Substitutions at a nanobody interface with RlpA

A loop phenylalanine, met by both framework and CDR residues of a designed nanobody, was the most distinctive feature of this site on the endolytic peptidoglycan transglycosylase RlpA. All structures and binding changes were computed rather than measured.

Target sequence: MPLRHAARAALACLALAGSVPCAQAEVASWYGSGHRTANGERFAPDGLTAAHRSLPFGTRVRVTYGRRSVVVRINDRGPFIAGRAIDLSRGAARAIGLSGVGRVHLAILG

Starting nanobody: QVQLVESGGGLAQAGGSLRLSCAASGRTSSLYIVAWFRQPPGKEREFVAAGQLSGGGTYYADSVKGRFTISRDNAKNTVYLQMNSLKPEDTAVYYCAASRYSSGSSESAFSYWGQGTQVTVSS

In silico complex, binder last:
Amino acid sequence: MPLRHAARAALACLALAGSVPCAQAEVASWYGSGHRTANGERFAPDGLTAAHRSLPFGTRVRVTYGRRSVVVRINDRGPFIAGRAIDLSRGAARAIGLSGVGRVHLAILG
Amino acid sequence: QVQLVESGGGLAQAGGSLRLSCAASGRTSSLYIVAWFRQPPGKEREFVAAGQLSGGGTYYADSVKGRFTISRDNAKNTVYLQMNSLKPEDTAVYYCAASRYSSGSSESAFSYWGQGTQVTVSS
């Protein structure tokens, strides 16, 4: 069922959908310099990897920015800045056209 | 080009306090963020707290929020971690780490690390 149907119908949410923002966009940024990632790999700026504070290493995540998506593998920890959920490698950011800080949707693929 | 030295670790009782220091020397003007990490016995190293060196932004792991406070003394090039209401779970080797402006705030971006200071919290 399309998300629009369920979310718009408000599921009769107590605070009318707005209070159940579980699918809200997350804030992403990216980084192009680093050494060893938290799982022990050498950071590869042009690879398809990301830092996340809690997802298990090796988790694959589809990151969507506008109409473009990329699948990244979690191999690092962070970002350690309030209000950000994920930091992409440079290669991953380029693949979706993220040039700075932006709102993305994250889908855990496993 | 940057050296970090932690101090202030030791023994504490549950409910007690300790203050850790991270003294920075060398080419410190390019540093953007200083963070504390810790490695509990037999566990992976984990993030504790971070402070941006300009703008004053801070960020804390959920497990330490409200109990730990990061601060700095720019004249001494020193970052502090005030640890209050200590719990046995806080037992770990604590590391200070720093990242340059262009390297970001994810763990691999921290290229300067201290040697660590042991904190032991008894019940």

Numbering is sequential along each chain. In the starting model, that residue, target Phe80, lay against binder Phe37, Phe47, Tyr59 and Ser105. CDR3 residues 105 to 108 made backbone hydrogen bonds to target Phe80, Arg77 and His35, and side-chain bonds to target Asp87 and Asp76. Each step altered the baseline, the best design up to that point.

Step 1. With leucine in place of Ser106 and histidine in place of Ser108, the nanobody was predicted to bind far worse. The serines had hydrogen-bonded to target Asp87 and Asp76, respectively. The variant could not be placed reliably, perhaps because the larger side chains did not fit.

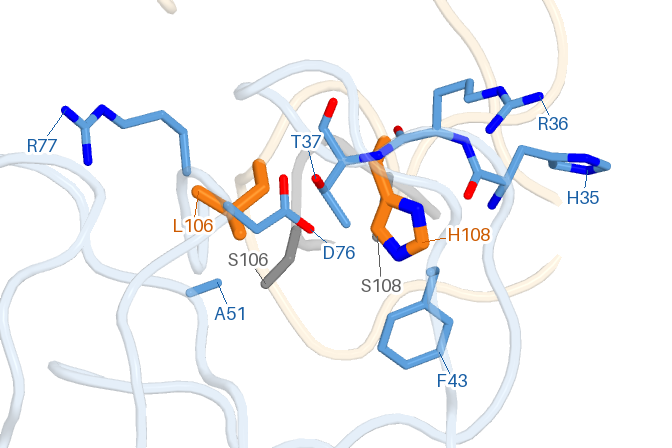
Leu106 and His108 (orange) and the former serines (gray) are overlaid on the earlier pose, with target His35, Ala51 and Asp76 (blue). Only one of the repeated predictions is pictured each time, with dashes for its possible hydrogen bonds; the text follows the consensus of the predictions, so the two can differ.

Step 2. Carrying phenylalanine in place of Tyr32 and asparagine in place of Ser103, the modelled complex appeared more stable and became the baseline. CDR1 residue 32 still rested on target Ile81. In CDR3, Asn103 hydrogen-bonded to the backbone of target Trp30, where serine had made only glancing contacts, and Tyr101 came against target Ser33. Either substitution could have helped.

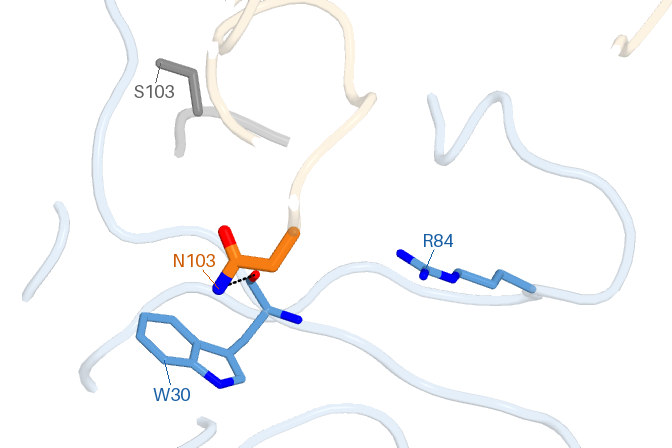
Asn103 is shown with target Trp30 and Arg84, with the old binder overlaid on the new pose.

Step 3. The variant with isoleucine in place of Thr58 and leucine in place of Tyr59 looked like a better binder in the prediction and was carried forward. In CDR2, Leu59 kept the packing on target Arg53, Phe80 and Ala82, but not the Arg53 hydrogen bond or the Ile81 contact. Binder residue 58 remained peripheral, and Asn103 lost its bond to target Trp30. These losses did not explain the gain.

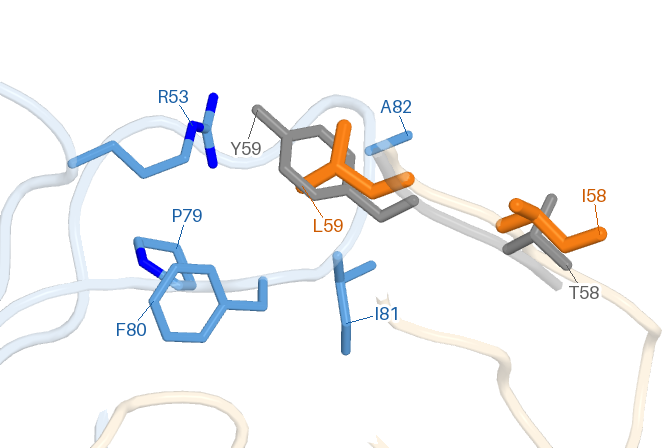
The substitutions to Ile58 and Leu59 are shown with target Arg53, Phe80 and Ala82.

Step 4. With glycine in place of both Asn103 and Ser108, predicted binding deteriorated. Gly108 kept the backbone bonds to target His35 and Asp76 but gave up the side-chain bond to Asp76 and the packing on Thr37. Binder residue 103 only grazed the target before and after, while Ala109 gained contact with target Tyr31. Added loop flexibility may have contributed, but neither glycine could be singled out.

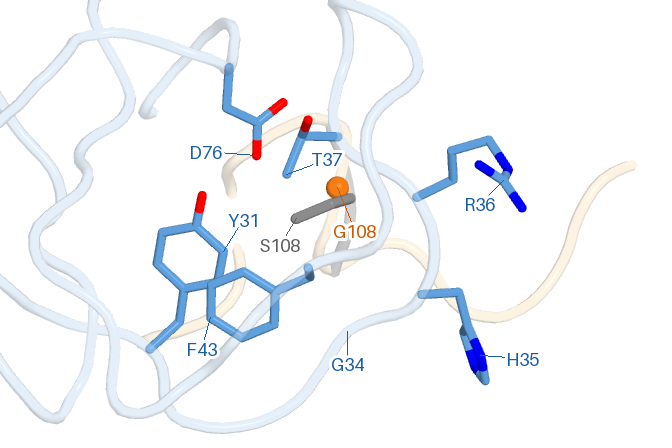
Glycine in place of Ser108 is shown with target His35, Thr37 and Asp76.

Step 5. The variant with arginine in place of Ser108 and leucine in place of Ser111 was computed to bind far worse. Arg108 reached the backbone of target Tyr31 and lay against Gly34, Thr37, Phe43 and Asp76, but the hydrogen bonds to His35 and Asp76 disappeared. Binder Leu111 hardly met the target. The long arginine probably displaced the CDR3 backbone.

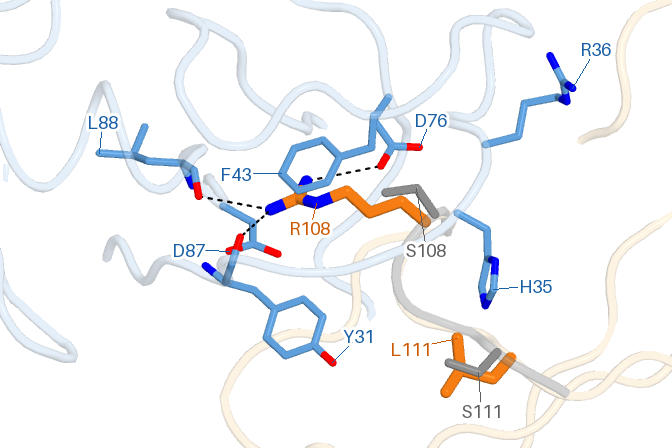
The substitutions to Arg108 and Leu111 are shown with target Tyr31, His35 and Asp76.

Step 6. Carrying asparagine in place of Ser105 and glutamine in place of Ser108, the modelled complex appeared far less stable. Asn105 gained a backbone bond to target Asp87 but lost the side-chain bond to the Phe80 backbone. Gln108 bonded to target His35, Arg36 and Asp76 through its side chain, giving up its own backbone bonds. Binder Ser106 also parted from target Asp87, suggesting a poorly seated loop.

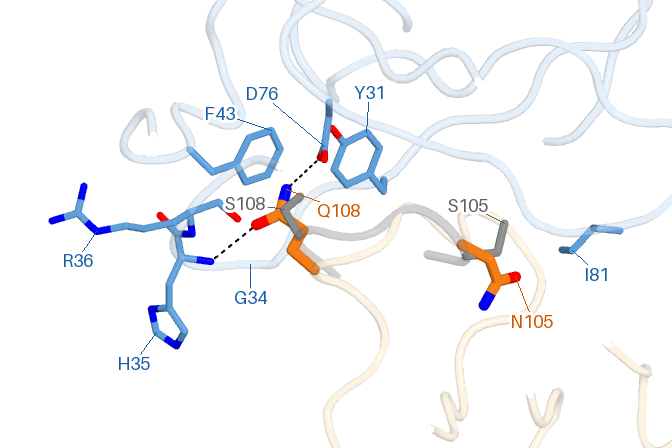
The substitutions to Asn105 and Gln108 are shown with target His35, Asp76 and Ile81.

Step 7. With tyrosine in place of Ala50 and lysine in place of Gly104, the design looked like a far worse binder in the prediction. Ala50 of CDR2 had lightly touched target Phe80, and Gly104 had skirted target Tyr31 and Asp87. No dependable pose emerged, so crowding was only a possible explanation.

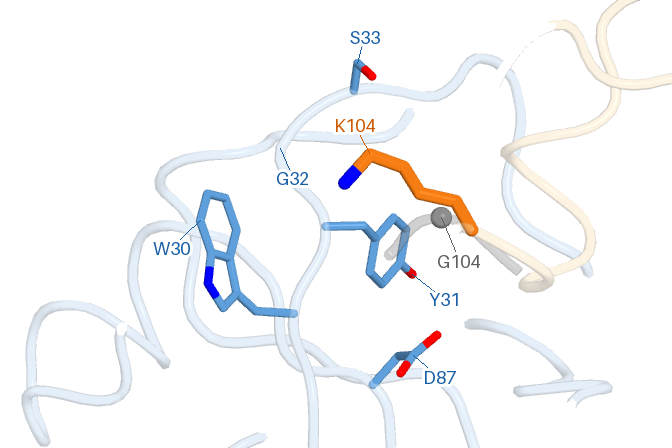
Lysine in place of Gly104 is shown with target Trp30, Tyr31 and Asp87.

Step 8. With isoleucine in place of Ser105 and asparagine in place of Ser106, predicted binding deteriorated sharply. The serine hydroxyls had bonded to the target's Phe80 backbone and to Asp87. Their removal plausibly mattered, although the variant's placement was too uncertain to show new contacts.

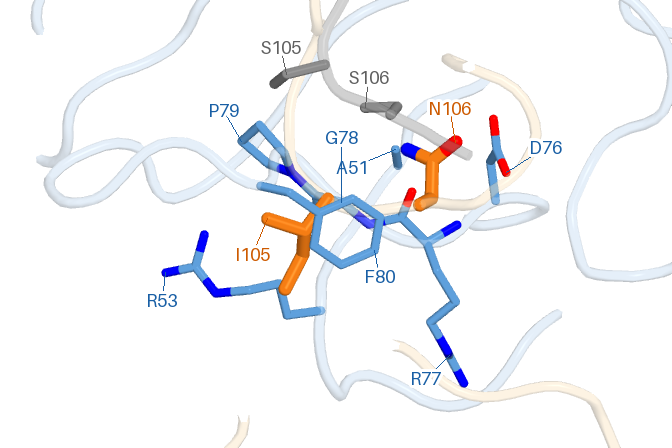
Ile105 and Asn106 are overlaid on the earlier pose, with target Ala51, Gly78 and Phe80.

Step 9. The variant with serine in place of Tyr101 and threonine in place of Ser105 was predicted to bind better and became the baseline. Residue 101 lost its contact with target Ser33, while Thr105 retained the hydrogen bonds to target Phe80 and the packing on Phe80 and Ile81. Threonine keeps a hydroxyl and adds a methyl group, which may have steadied the loop, but its effect was not isolated.

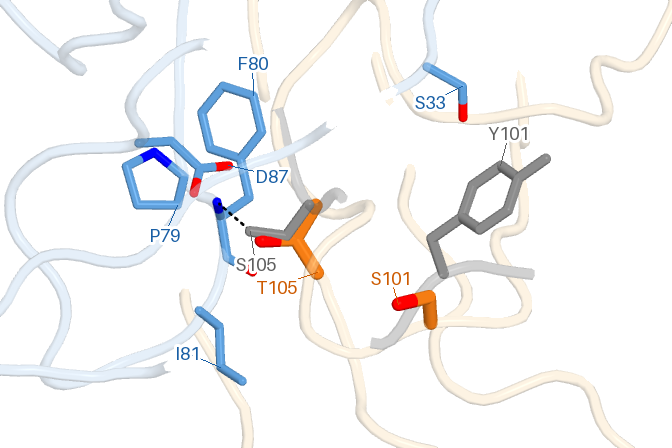
The substitutions to Ser101 and Thr105 are shown with target Ser33, Phe80 and Ile81.

Step 10. Carrying threonine in place of Ile58 and glycine in place of Ser108, the modelled complex appeared more stable, and both substitutions were kept. The restored Thr58 merely brushed target Ala82, as isoleucine had. Gly108 again shed the side-chain contacts while holding its backbone bonds to target His35 and Asp76, so contacts did not explain the gain. The contrast with step 4 suggested that the accompanying substitution or the changed baseline mattered.

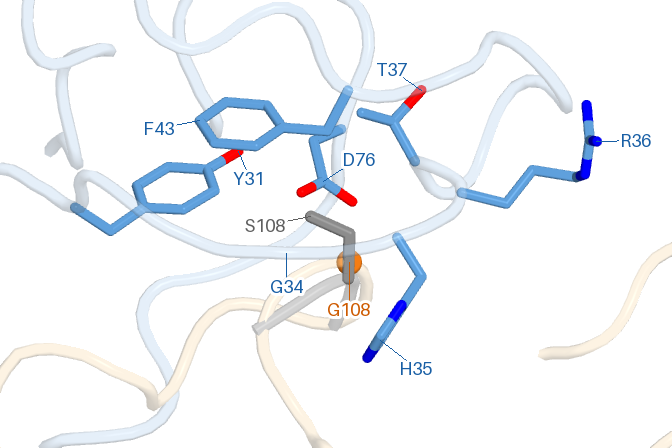
Glycine in place of Ser108 is shown with target Gly34, His35 and Asp76.

Step 11. With aspartate in place of Thr105 and tyrosine in place of Gly108, the design looked like a far worse binder in the prediction. The old residues had bonded to target Phe80, His35 and Asp76, and the variant had no trustworthy pose. A negative charge near target Asp87 and a ring replacing glycine were both plausible liabilities.

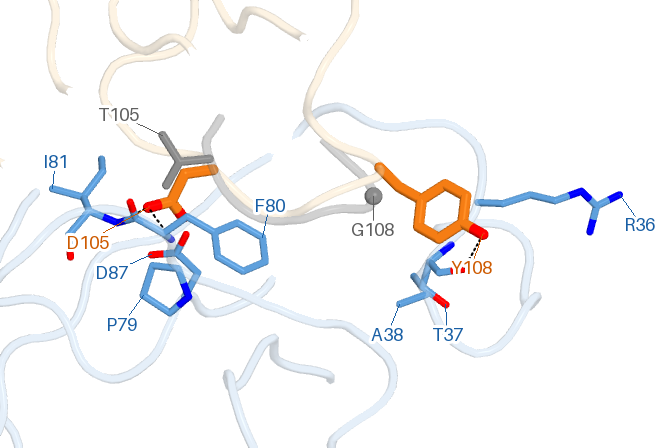
The substitutions to Asp105 and Tyr108 are shown with target Thr37, Phe80 and Asp87.

Step 12. With tyrosine in place of Leu59 and aspartate in place of Ser111, computed binding deteriorated greatly. Tyr59 regained its hydrogen bond to target Arg53 but left Ala82, and binder Asn103 lost a bond it had by then formed to target Arg84. Residue 111 stayed at the fringe, now charged. The contacts did not clearly account for so large a loss.

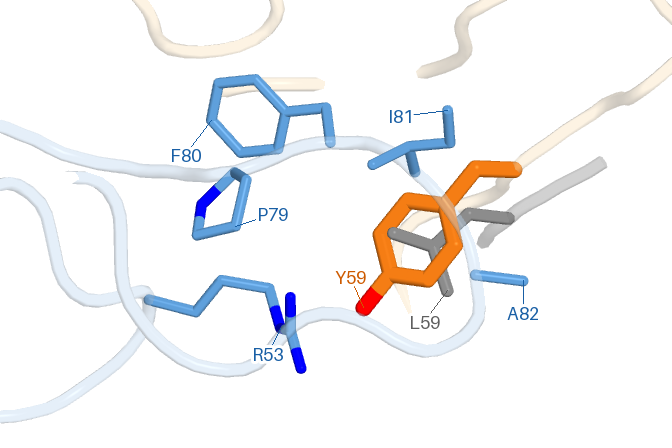
Tyrosine in place of Leu59 is shown with target Arg53, Phe80 and Ala82.

Step 13. The variant with isoleucine in place of Thr105 and phenylalanine in place of Ser106 was predicted to bind far worse. Its position on the target was unresolved. Isoleucine is branched like threonine, but neither new side chain could supply the former hydrogen bonds to target Phe80 and Asp87, a likely cost.

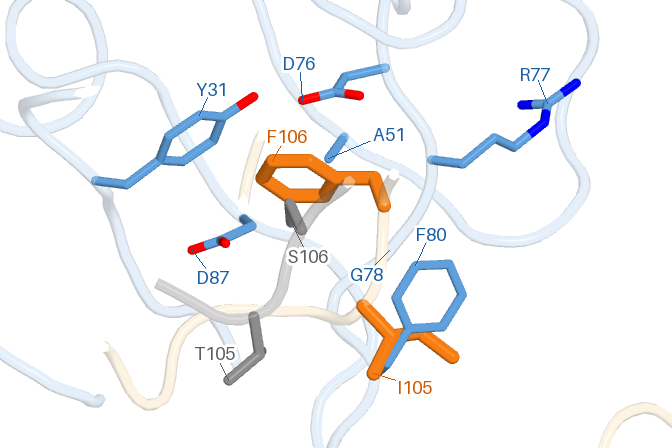
Ile105 and Phe106 are overlaid on the earlier pose, with target Tyr31, Phe80 and Asp87.

Step 14. Carrying tryptophan in place of Thr105 and tyrosine in place of Glu107, the modelled complex appeared far less stable. Both residues kept their backbone bonds and added packing, Trp105 on target Pro79 and Tyr107 on target Thr37 and Phe80. However, the hydroxyl bond to Phe80 vanished, binder Phe32 left target Ile81, and binder Ser102 lost its backbone bond to target Arg84. The extra aromatic surface apparently did not compensate.

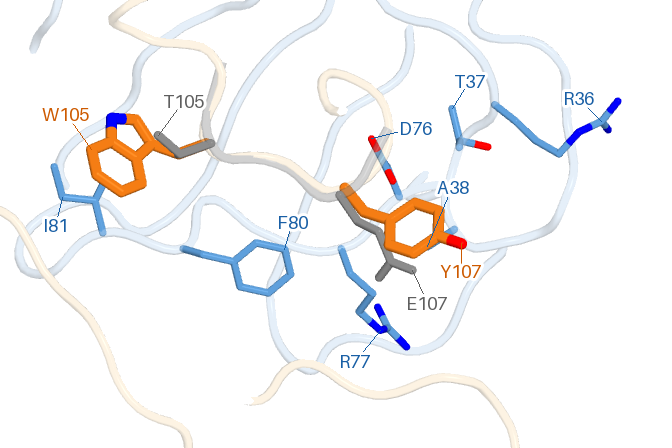
The substitutions to Trp105 and Tyr107 are shown with target Thr37, Arg77 and Phe80.

Step 15. With threonine in place of Ser106 and aspartate in place of Glu107, the design looked like a far worse binder in the prediction. Thr106 touched target Ala51 and no longer bonded to Asp87, while Asp107 sat near the like charge of target Asp76. The pose shifted, and binder Gly108 lost its backbone bonds. Even conservative changes thus seemed able to unseat this segment.

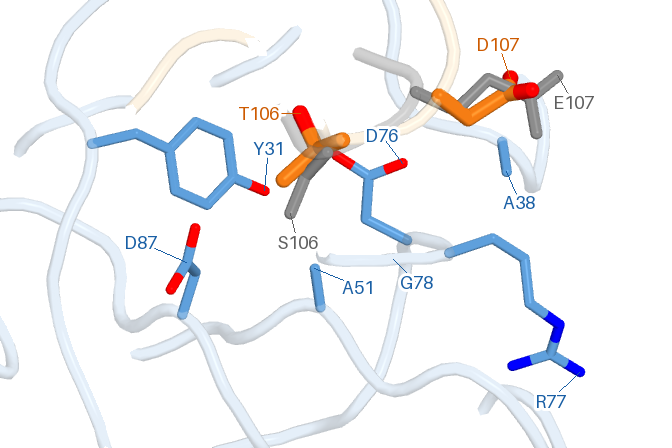
The substitutions to Thr106 and Asp107 are shown with target Ala51, Asp76 and Asp87.

Step 16. With leucine in place of both Ser102 and Ser106, predicted binding fell steeply. Leu106 lay against target Tyr31, Gly78, Pro79 and Asp87 but could not hydrogen-bond to that carboxylate. Binder residues 102 and 103 lost their bonds to target Arg84. Covering a charged group while removing its polar partner was probably unfavorable.

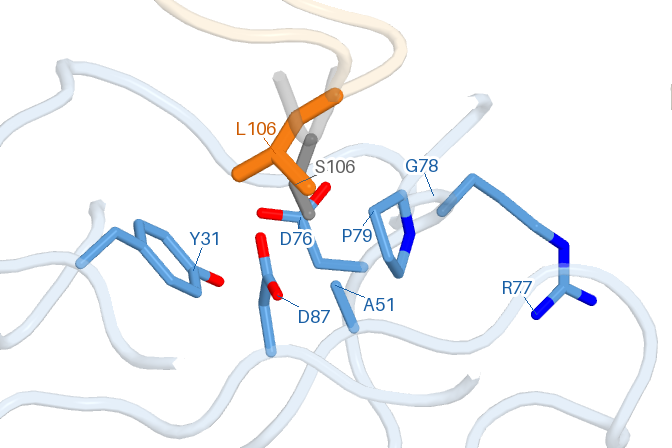
Leucine in place of Ser106 is shown with target Tyr31, Pro79 and Asp87.

The best design came from step 10 and was predicted to bind far better than the start, with a confidently modelled interface. It carried the new residues Phe32, Leu59, Ser101, Asn103, Thr105 and Gly108.

Final nanobody: QVQLVESGGGLAQAGGSLRLSCAASGRTSSLFIVAWFRQPPGKEREFVAAGQLSGGGTLYADSVKGRFTISRDNAKNTVYLQMNSLKPEDTAVYYCAASRSSNGTSEGAFSYWGQGTQVTVSS

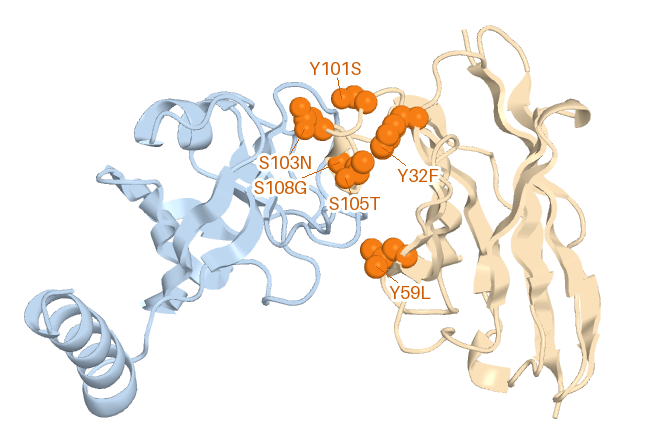
The final complex is shown with the target pale blue, the binder pale orange and side chains differing from the start as orange spheres.

Overall, the predictions favored hydrophobic binder residues around the target's Phe80 to Ala82 loop: Phe32, Phe37, Phe47 and Leu59. In CDR3 they favored a small hydroxyl side chain at 105 for the target's Phe80 backbone, serine at 106 for target Asp87, and the original glutamate at 107 against target Arg77. Glycine or serine at 108 preserved the backbone bonds to target His35 and Asp76, while binder Ser102 and Asn103 engaged target Arg84. Because substitutions came in pairs, these preferences remained inferences. The predictions consistently disfavored variants that introduced bulky side chains at binder positions 104 to 108 or removed the hydroxyl at 105 or 106, even when new packing appeared.